# A nanobody against the helix and strand of a bacterial monooxygenase

An exposed β-strand offers a binder backbone hydrogen bonds, but water can make those too. The binder has to hold its own backbone in register while accommodating the greasy, polar and charged side chains nearby. That was the problem on this antibiotic biosynthesis monooxygenase from Pseudomonadota, where the site ran from a helix through a short turn into a strand.

Target sequence, possibly one domain of the protein: MIAVIATITLREHSRDAFLQRMKQLVPLVLEEEGCIEYGPYIDIDAPAGKFDQDANSVIMIERWESEAHLQAHSVAAHMQAYRQDVACWVVSVSLRVLEQA

Starting nanobody: QVQLVESGGGLVQAGGSLRLSCAASGFTFGILETGWYRQAPGKEREFVAAISEVDGSTYYADSVKGRFTISRDNAKNTVYLQMNSLKPEDTAVYYCAVDAWERGPHLIFRIYWGQGTQVTVSS

Backbone model:
Amino acid sequence: MIAVIATITLREHSRDAFLQRMKQLVPLVLEEEGCIEYGPYIDIDAPAGKFDQDANSVIMIERWESEAHLQAHSVAAHMQAYRQDVACWVVSVSLRVLEQA
Amino acid sequence: QVQLVESGGGLVQAGGSLRLSCAASGFTFGILETGWYRQAPGKEREFVAAISEVDGSTYYADSVKGRFTISRDNAKNTVYLQMNSLKPEDTAVYYCAVDAWERGPHLIFRIYWGQGTQVTVSS
Repeated sequence: MIAVIATITLREHSRDAFLQRMKQLVPLVLEEEGCIEYGPYIDIDAPAGKFDQDANSVIMIERWESEAHLQAHSVAAHMQAYRQDVACWVVSVSLRVLEQA
Repeated sequence: QVQLVESGGGLVQAGGSLRLSCAASGFTFGILETGWYRQAPGKEREFVAAISEVDGSTYYADSVKGRFTISRDNAKNTVYLQMNSLKPEDTAVYYCAVDAWERGPHLIFRIYWGQGTQVTVSS
């Protein structure tokens, strides 16, 4: 079982559109073999300075049964379609693949 | 330094053809996919076509299937978009985009964009 943290950096003013497209993607990913958890998160609304915040980021929190399942996910047709649709909003994605300590 | 140079845009009559080129240079890390996007005035940039650098698979937006063909010349590190049966609705600035990965303290994927080339299709 592995965990994935993907930090998606978005162009200014693109996050709402990106999240709307993500709502269509998430159900498809949850149907993939080996997908345990998959969803987008944003920083909570909190007083200034209490927590780090970035209005132009979305963090994916994922869990997969194995690295092989994650690899199959990366080449799935719905992931290809998603990447094409969001390319105009996404600046970069920082990916970390983690095991339980 | 990374550079994407687009060429081949211009003015063409409906039913005509154009061939766009995207020459990539300066990449010191892995290219995963090269694609074409377009943006008409007042609209969001939209996907047109892409080719995978890994296995050569091609992908097309429904609005261009059967009319546009994407291809790659590996020797020249250049991706082409052949646009046939052009319609006024195809009028837009066409952008080349490269999806690449790089290694740092962790894995980073970035999208690199060209400057755009104007395609105008008159009736």

Residues are numbered sequentially along each chain, without an antibody numbering scheme. Every structure and binding outcome here came from computation, and none from experiment.

At the start, the binder's CDR3 lay along the target strand, with L107 and F109 making backbone hydrogen bonds to target L95 and V93. On the helix, binder Y37, I111 and W113 surrounded target A87, while F47 rested against target Q84 and Y59 against target Q80. Each candidate was built from the best design so far, called the reference, and compared with it.

## The helix and the base of CDR3

I111V came out behind in the prediction. The binder's isoleucine had rested against target A87, and the valine candidate could not be placed reliably on the target. Alanine offers very little side chain, so its partner probably needed isoleucine's extra carbon to reach it.

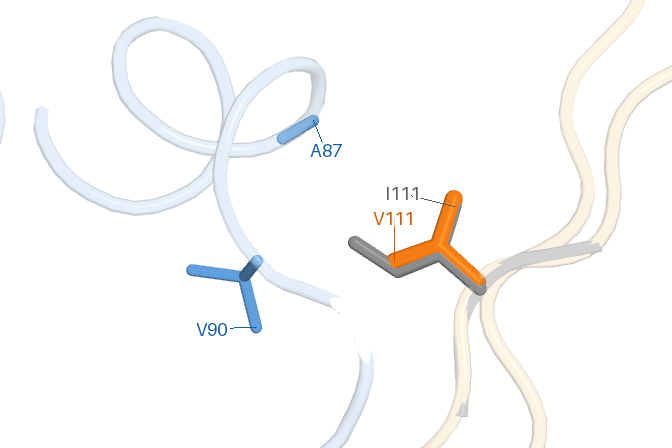
I111V near target A87 and V90, with the old side chain gray, the new one orange and target residues blue. In every panel, a dashed line is a polar contact in that particular model; the description keeps to bonds found in a majority of the models.

With E33K/D99E, predicted binding was reduced. Binder E33, in CDR1, had hydrogen-bonded to target Q80, while D99 only grazed target R83. The new binding geometry was uncertain. Lysine cannot accept a hydrogen bond as glutamate does, which may have mattered, though the swaps were not separated.

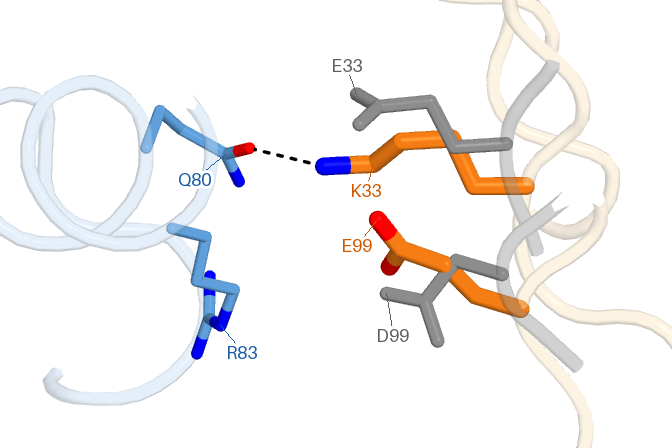
E33K/D99E beside target Q80 and R83.

E33D/R110S weakened the modelled interaction and left its arrangement in doubt. Aspartate kept the charge at binder position 33 but may have been too short to reach target Q80. Serine also removed a long side chain that had brushed target V91 and S92, so either swap could have contributed.

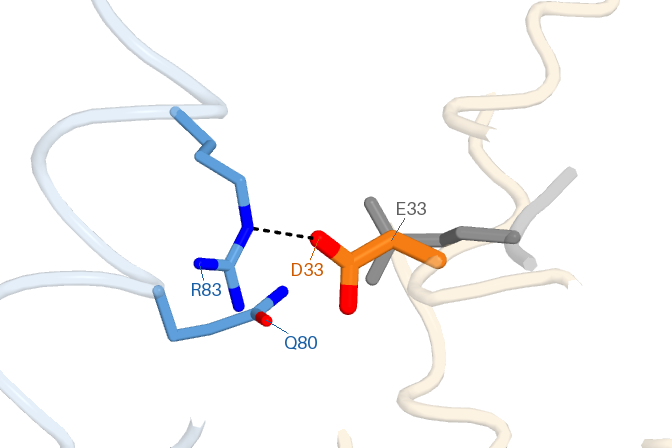
E33D beside target Q80 and R83.

## CDR3 along the strand

H106N/L107P/I108L fell far behind in the prediction, with no dependable placement. Binder H106 had hydrogen-bonded to target S94 and leaned against R96, while I108 had only skimmed V93. Proline is a natural suspect: it lacks a backbone NH and restricts the chain just where L107 had paired with target L95. The other swaps may have added to the loss.

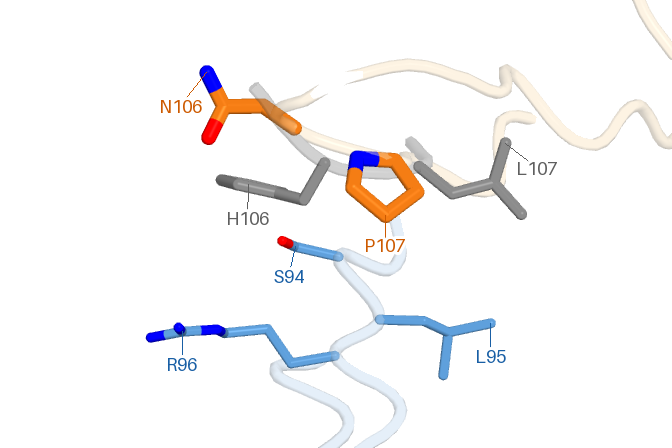
L107P and H106N next to target S94, L95 and R96.

H106Y was expected to reduce affinity. Tyrosine put a larger ring where the binder's histidine had met target S94 and R96, and the complex was no longer clearly defined. Its hydroxyl may have lain too far out to replace the hydrogen bond to the serine.

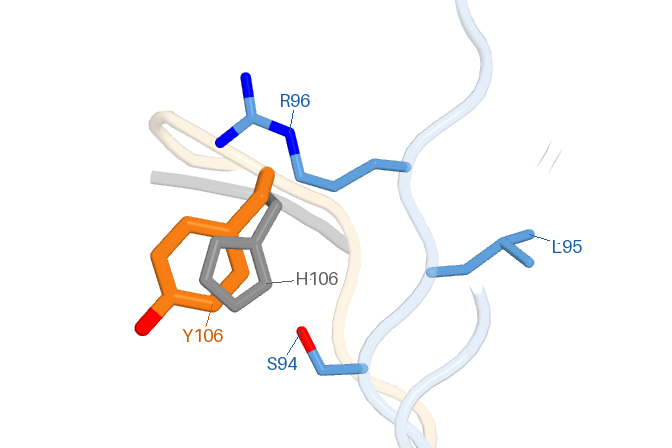
H106Y next to target S94, L95 and R96.

For L107F/F109R, the modelled interaction got much weaker. Both original binder residues had paired with the target backbone and laid their side chains against L95. No trustworthy pose remained, but a bulkier ring and a positive charge plausibly made poor neighbours for that leucine.

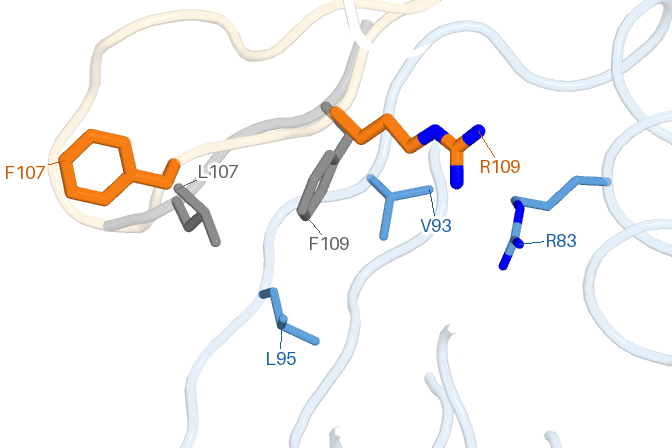
L107F/F109R overlaid on the reference pose, with target R83, V93 and L95.

L32I/D99E/F109Y left predicted binding about the same. Binder Y109 kept the backbone bond to target V93, and its side chain now rested on V93 in place of L95. Position 32 stayed clear of the target, and E99 still only grazed target R83. Binder R110 gained contact with target V91, while H106 lost its bond to S94 and its contact with R96. These gains and losses may have cancelled, and the reference was kept.

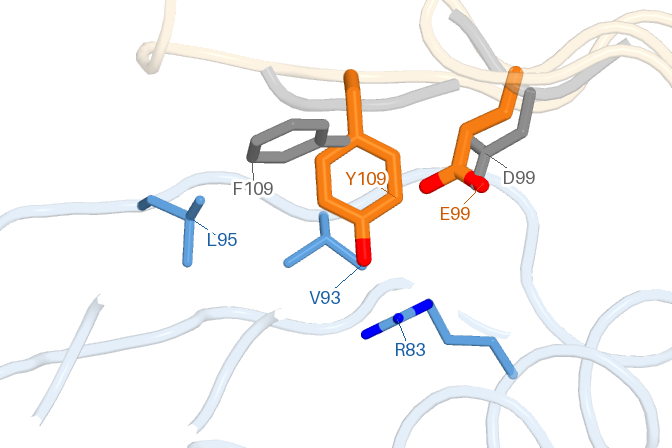
F109Y and D99E with target R83, V93 and L95.

D99E/I108T/R110K came out behind in the prediction. All three binder positions had touched the target only lightly, at R83, V93 and V91/S92 respectively. The candidate had no reliable pose, and those faint contacts did not explain the loss.

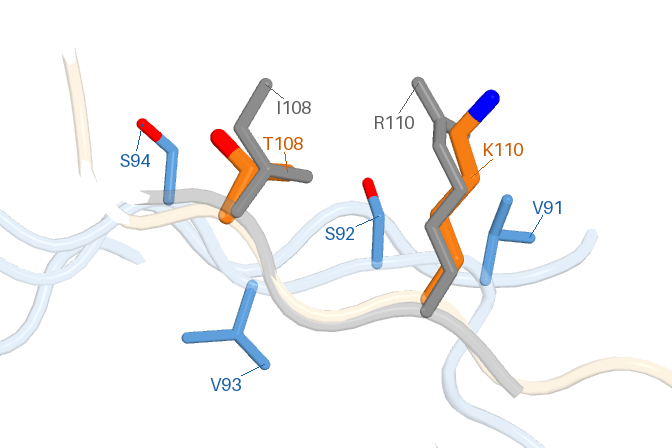
I108T and R110K along target V91, S92, V93 and S94.

R110E also lowered predicted binding and left the placement uncertain. The binder's arginine had merely brushed target V91 and S92. Since every candidate replacing it fared worse, it may have helped shape CDR3 in a way its target contacts did not reveal.

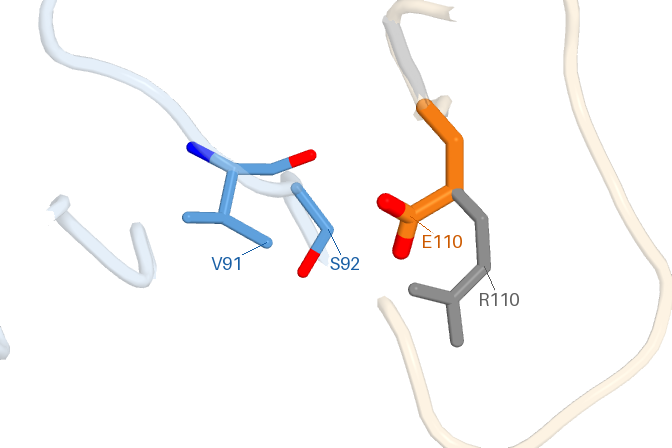
R110E overlaid on the reference pose, with target V91 and S92.

## CDR1 facing the helix

E33I/I108T was expected to reduce affinity sharply, and no convincing complex emerged. Isoleucine's side chain cannot make the hydrogen bond that binder E33 had made to target Q80. Threonine meanwhile changed a residue at the fringe of target V93, and this pair alone could not apportion the loss.

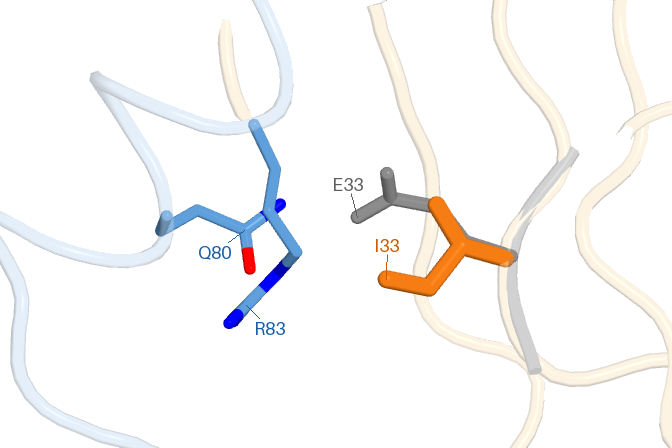
E33I overlaid on the reference pose, with target Q80 and R83.

With E33R, the modelled interaction got weaker. This isolated binder position 33, replacing the hydrogen-bond acceptor facing target Q80 with a long, positive donor. The pose was uncertain, but extra bulk or repulsion from nearby target R83 could have been responsible.

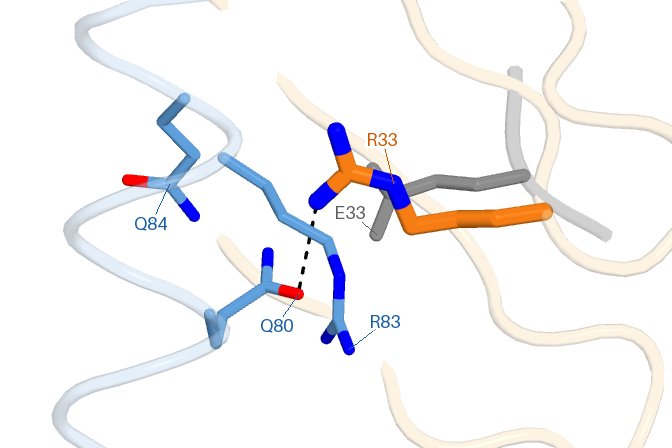
E33R near target Q80, R83 and Q84.

## CDR3 opposite V93 to R96

H106D/F109L came out ahead in the prediction and became the reference. Binder D106 kept the hydrogen bond to target S94 and added a salt bridge to R96. L109 preserved the backbone bond to target V93 but gave up phenylalanine's contact with L95, which binder W101 now touched. Pairing an acid with the arginine is an appealing explanation, although the rearrangement around L95 could also have helped.

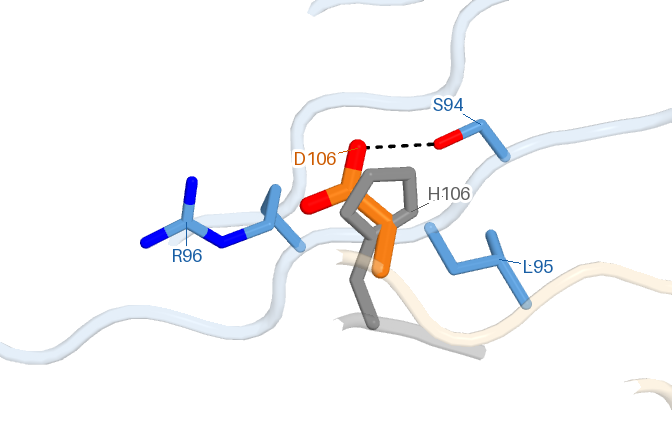
H106D with target S94, L95 and R96.

With I108T, predicted binding was essentially unchanged. In the new reference, binder I108 had rested against target S94. Threonine hydrogen-bonded to that serine, but D106 lost its own bond to it. The serine apparently just traded partners, and the swap was not kept.

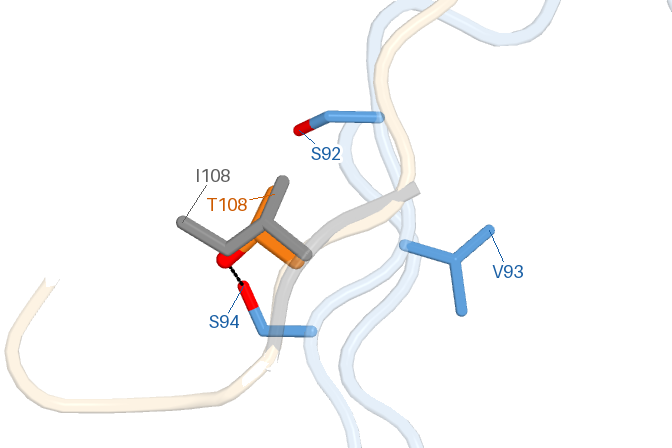
I108T beside target S92, V93 and S94.

L107I/L109A greatly reduced predicted binding. The binder's leucines had paired with the backbone of target L95 and V93. Isoleucine and alanine can form the same bonds in principle, yet the candidate found no reliable position. Branching close to the backbone at 107, or lost bulk at 109, may have unsettled the loop.

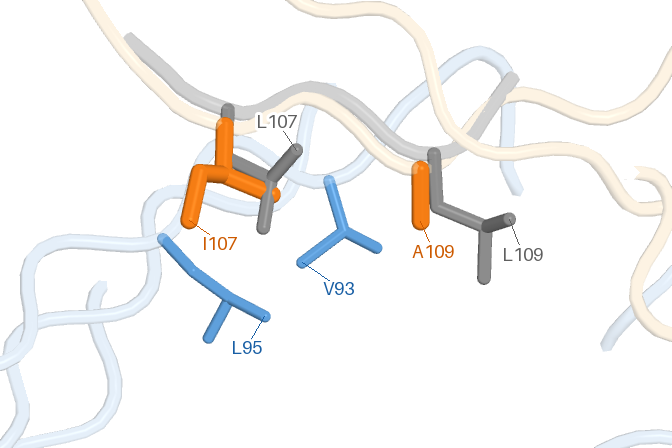
L107I/L109A opposite target V93 and L95.

## CDR1 and its surroundings

E33Q/T34M/I108T strengthened the modelled interaction, and all three swaps were carried forward. Binder Q33 kept the hydrogen bond to target Q80, while position 34 had no lasting target contact before or after. T108 again took over target S94 from D106. Because I108T alone had made no clear difference, the CDR1 pair probably contributed. Glutamine keeps glutamate's length and an accepting oxygen, a combination that lysine, aspartate, isoleucine and arginine all lacked, but its effect was not separated from methionine's.

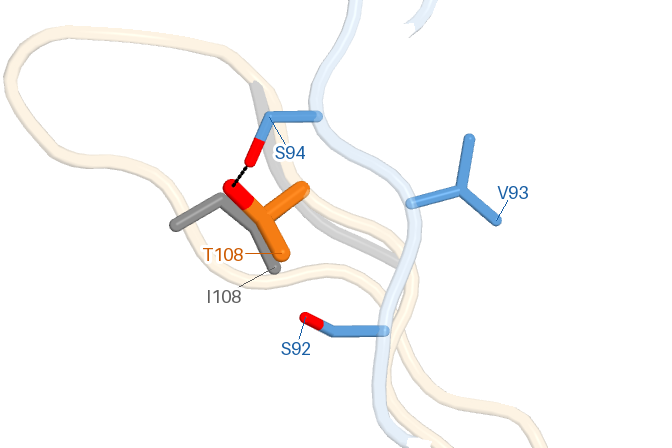
I108T with target S92, V93 and S94.

L32E was expected to enhance affinity and became the next reference. Neither residue at this binder position made sustained contact with the target, so the contacts did not account for the gain. An effect on CDR1's shape or the binder's overall charge is possible.

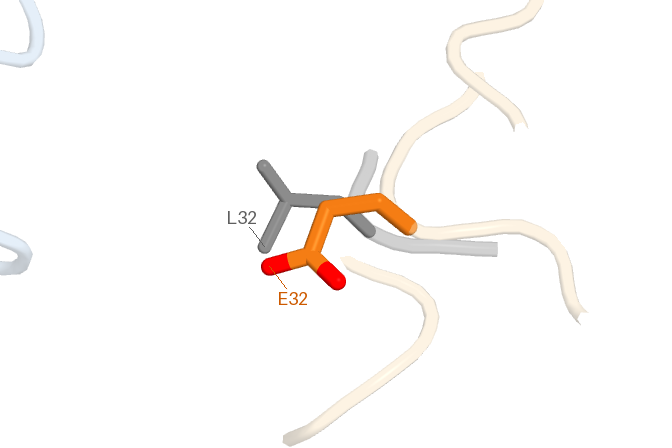
L32E, with no target residue near enough to be drawn.

## Side chains around Q80 and L95

Y59K/L107E came out far behind in the prediction, without a credible pose. Binder Y59 had laid its ring against target Q80, and L107 had paired with target L95. Both became flexible, charged residues, which probably suited those surfaces poorly. Every candidate that altered L107 suffered a large loss, though each carried other swaps too.

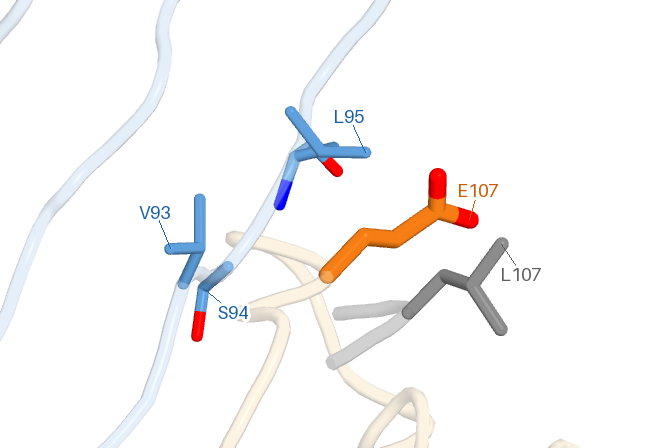
L107E overlaid on the reference pose, with target V93, S94 and L95.

W101K made the modelled interaction much weaker. The binder's tryptophan had covered target L95, whereas lysine made no lasting target contact. D106 regained its bond to target S94, but that did not compensate. This single swap suggested that a broad nonpolar surface against L95 mattered more than the recovered bond.

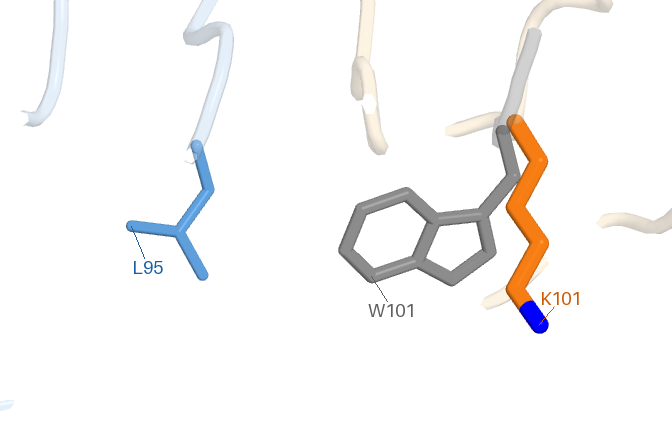
W101K near target L95.

## The interface as a whole

The best design carried L32E/E33Q/T34M/H106D/I108T/F109L. Its predicted binding was far better than that of the start, and its interface was modelled with confidence.

Final nanobody: QVQLVESGGGLVQAGGSLRLSCAASGFTFGIEQMGWYRQAPGKEREFVAAISEVDGSTYYADSVKGRFTISRDNAKNTVYLQMNSLKPEDTAVYYCAVDAWERGPDLTLRIYWGQGTQVTVSS

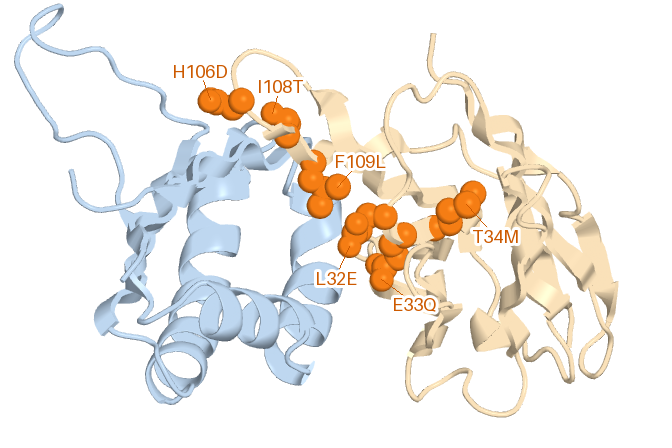
The final complex, with the target pale blue, the binder pale orange and side chains that differ from the start as orange spheres.

The predictions favored a CDR3 paired with the target strand, with the backbones of binder L107, L109 and I111 bonded to target L95, V93 and V91. Around that pairing, they favored a large aromatic at binder position 101 over target L95, a short acid at 106 beside R96, and arginine at 110 against S92. Position 108 accepted either isoleucine or threonine next to S94.

On the helix, the favored design kept I111, Y37 and W113 around target A87, with the rings of F47 and Y59 against target Q84 and Q80. Of these, only I111 was tested alone. In CDR1, the predictions preferred glutamate at 32 and glutamine or glutamate at 33, although the bond from 33 to target Q80 was not among the final model's contacts.

The changes to avoid, by these predictions, were shortening I111, placing tyrosine at 106, putting a positive charge at 33 or 101, and making 110 acidic. Combined swaps also argued for keeping leucine at 107 and a sizeable, uncharged side chain at 109.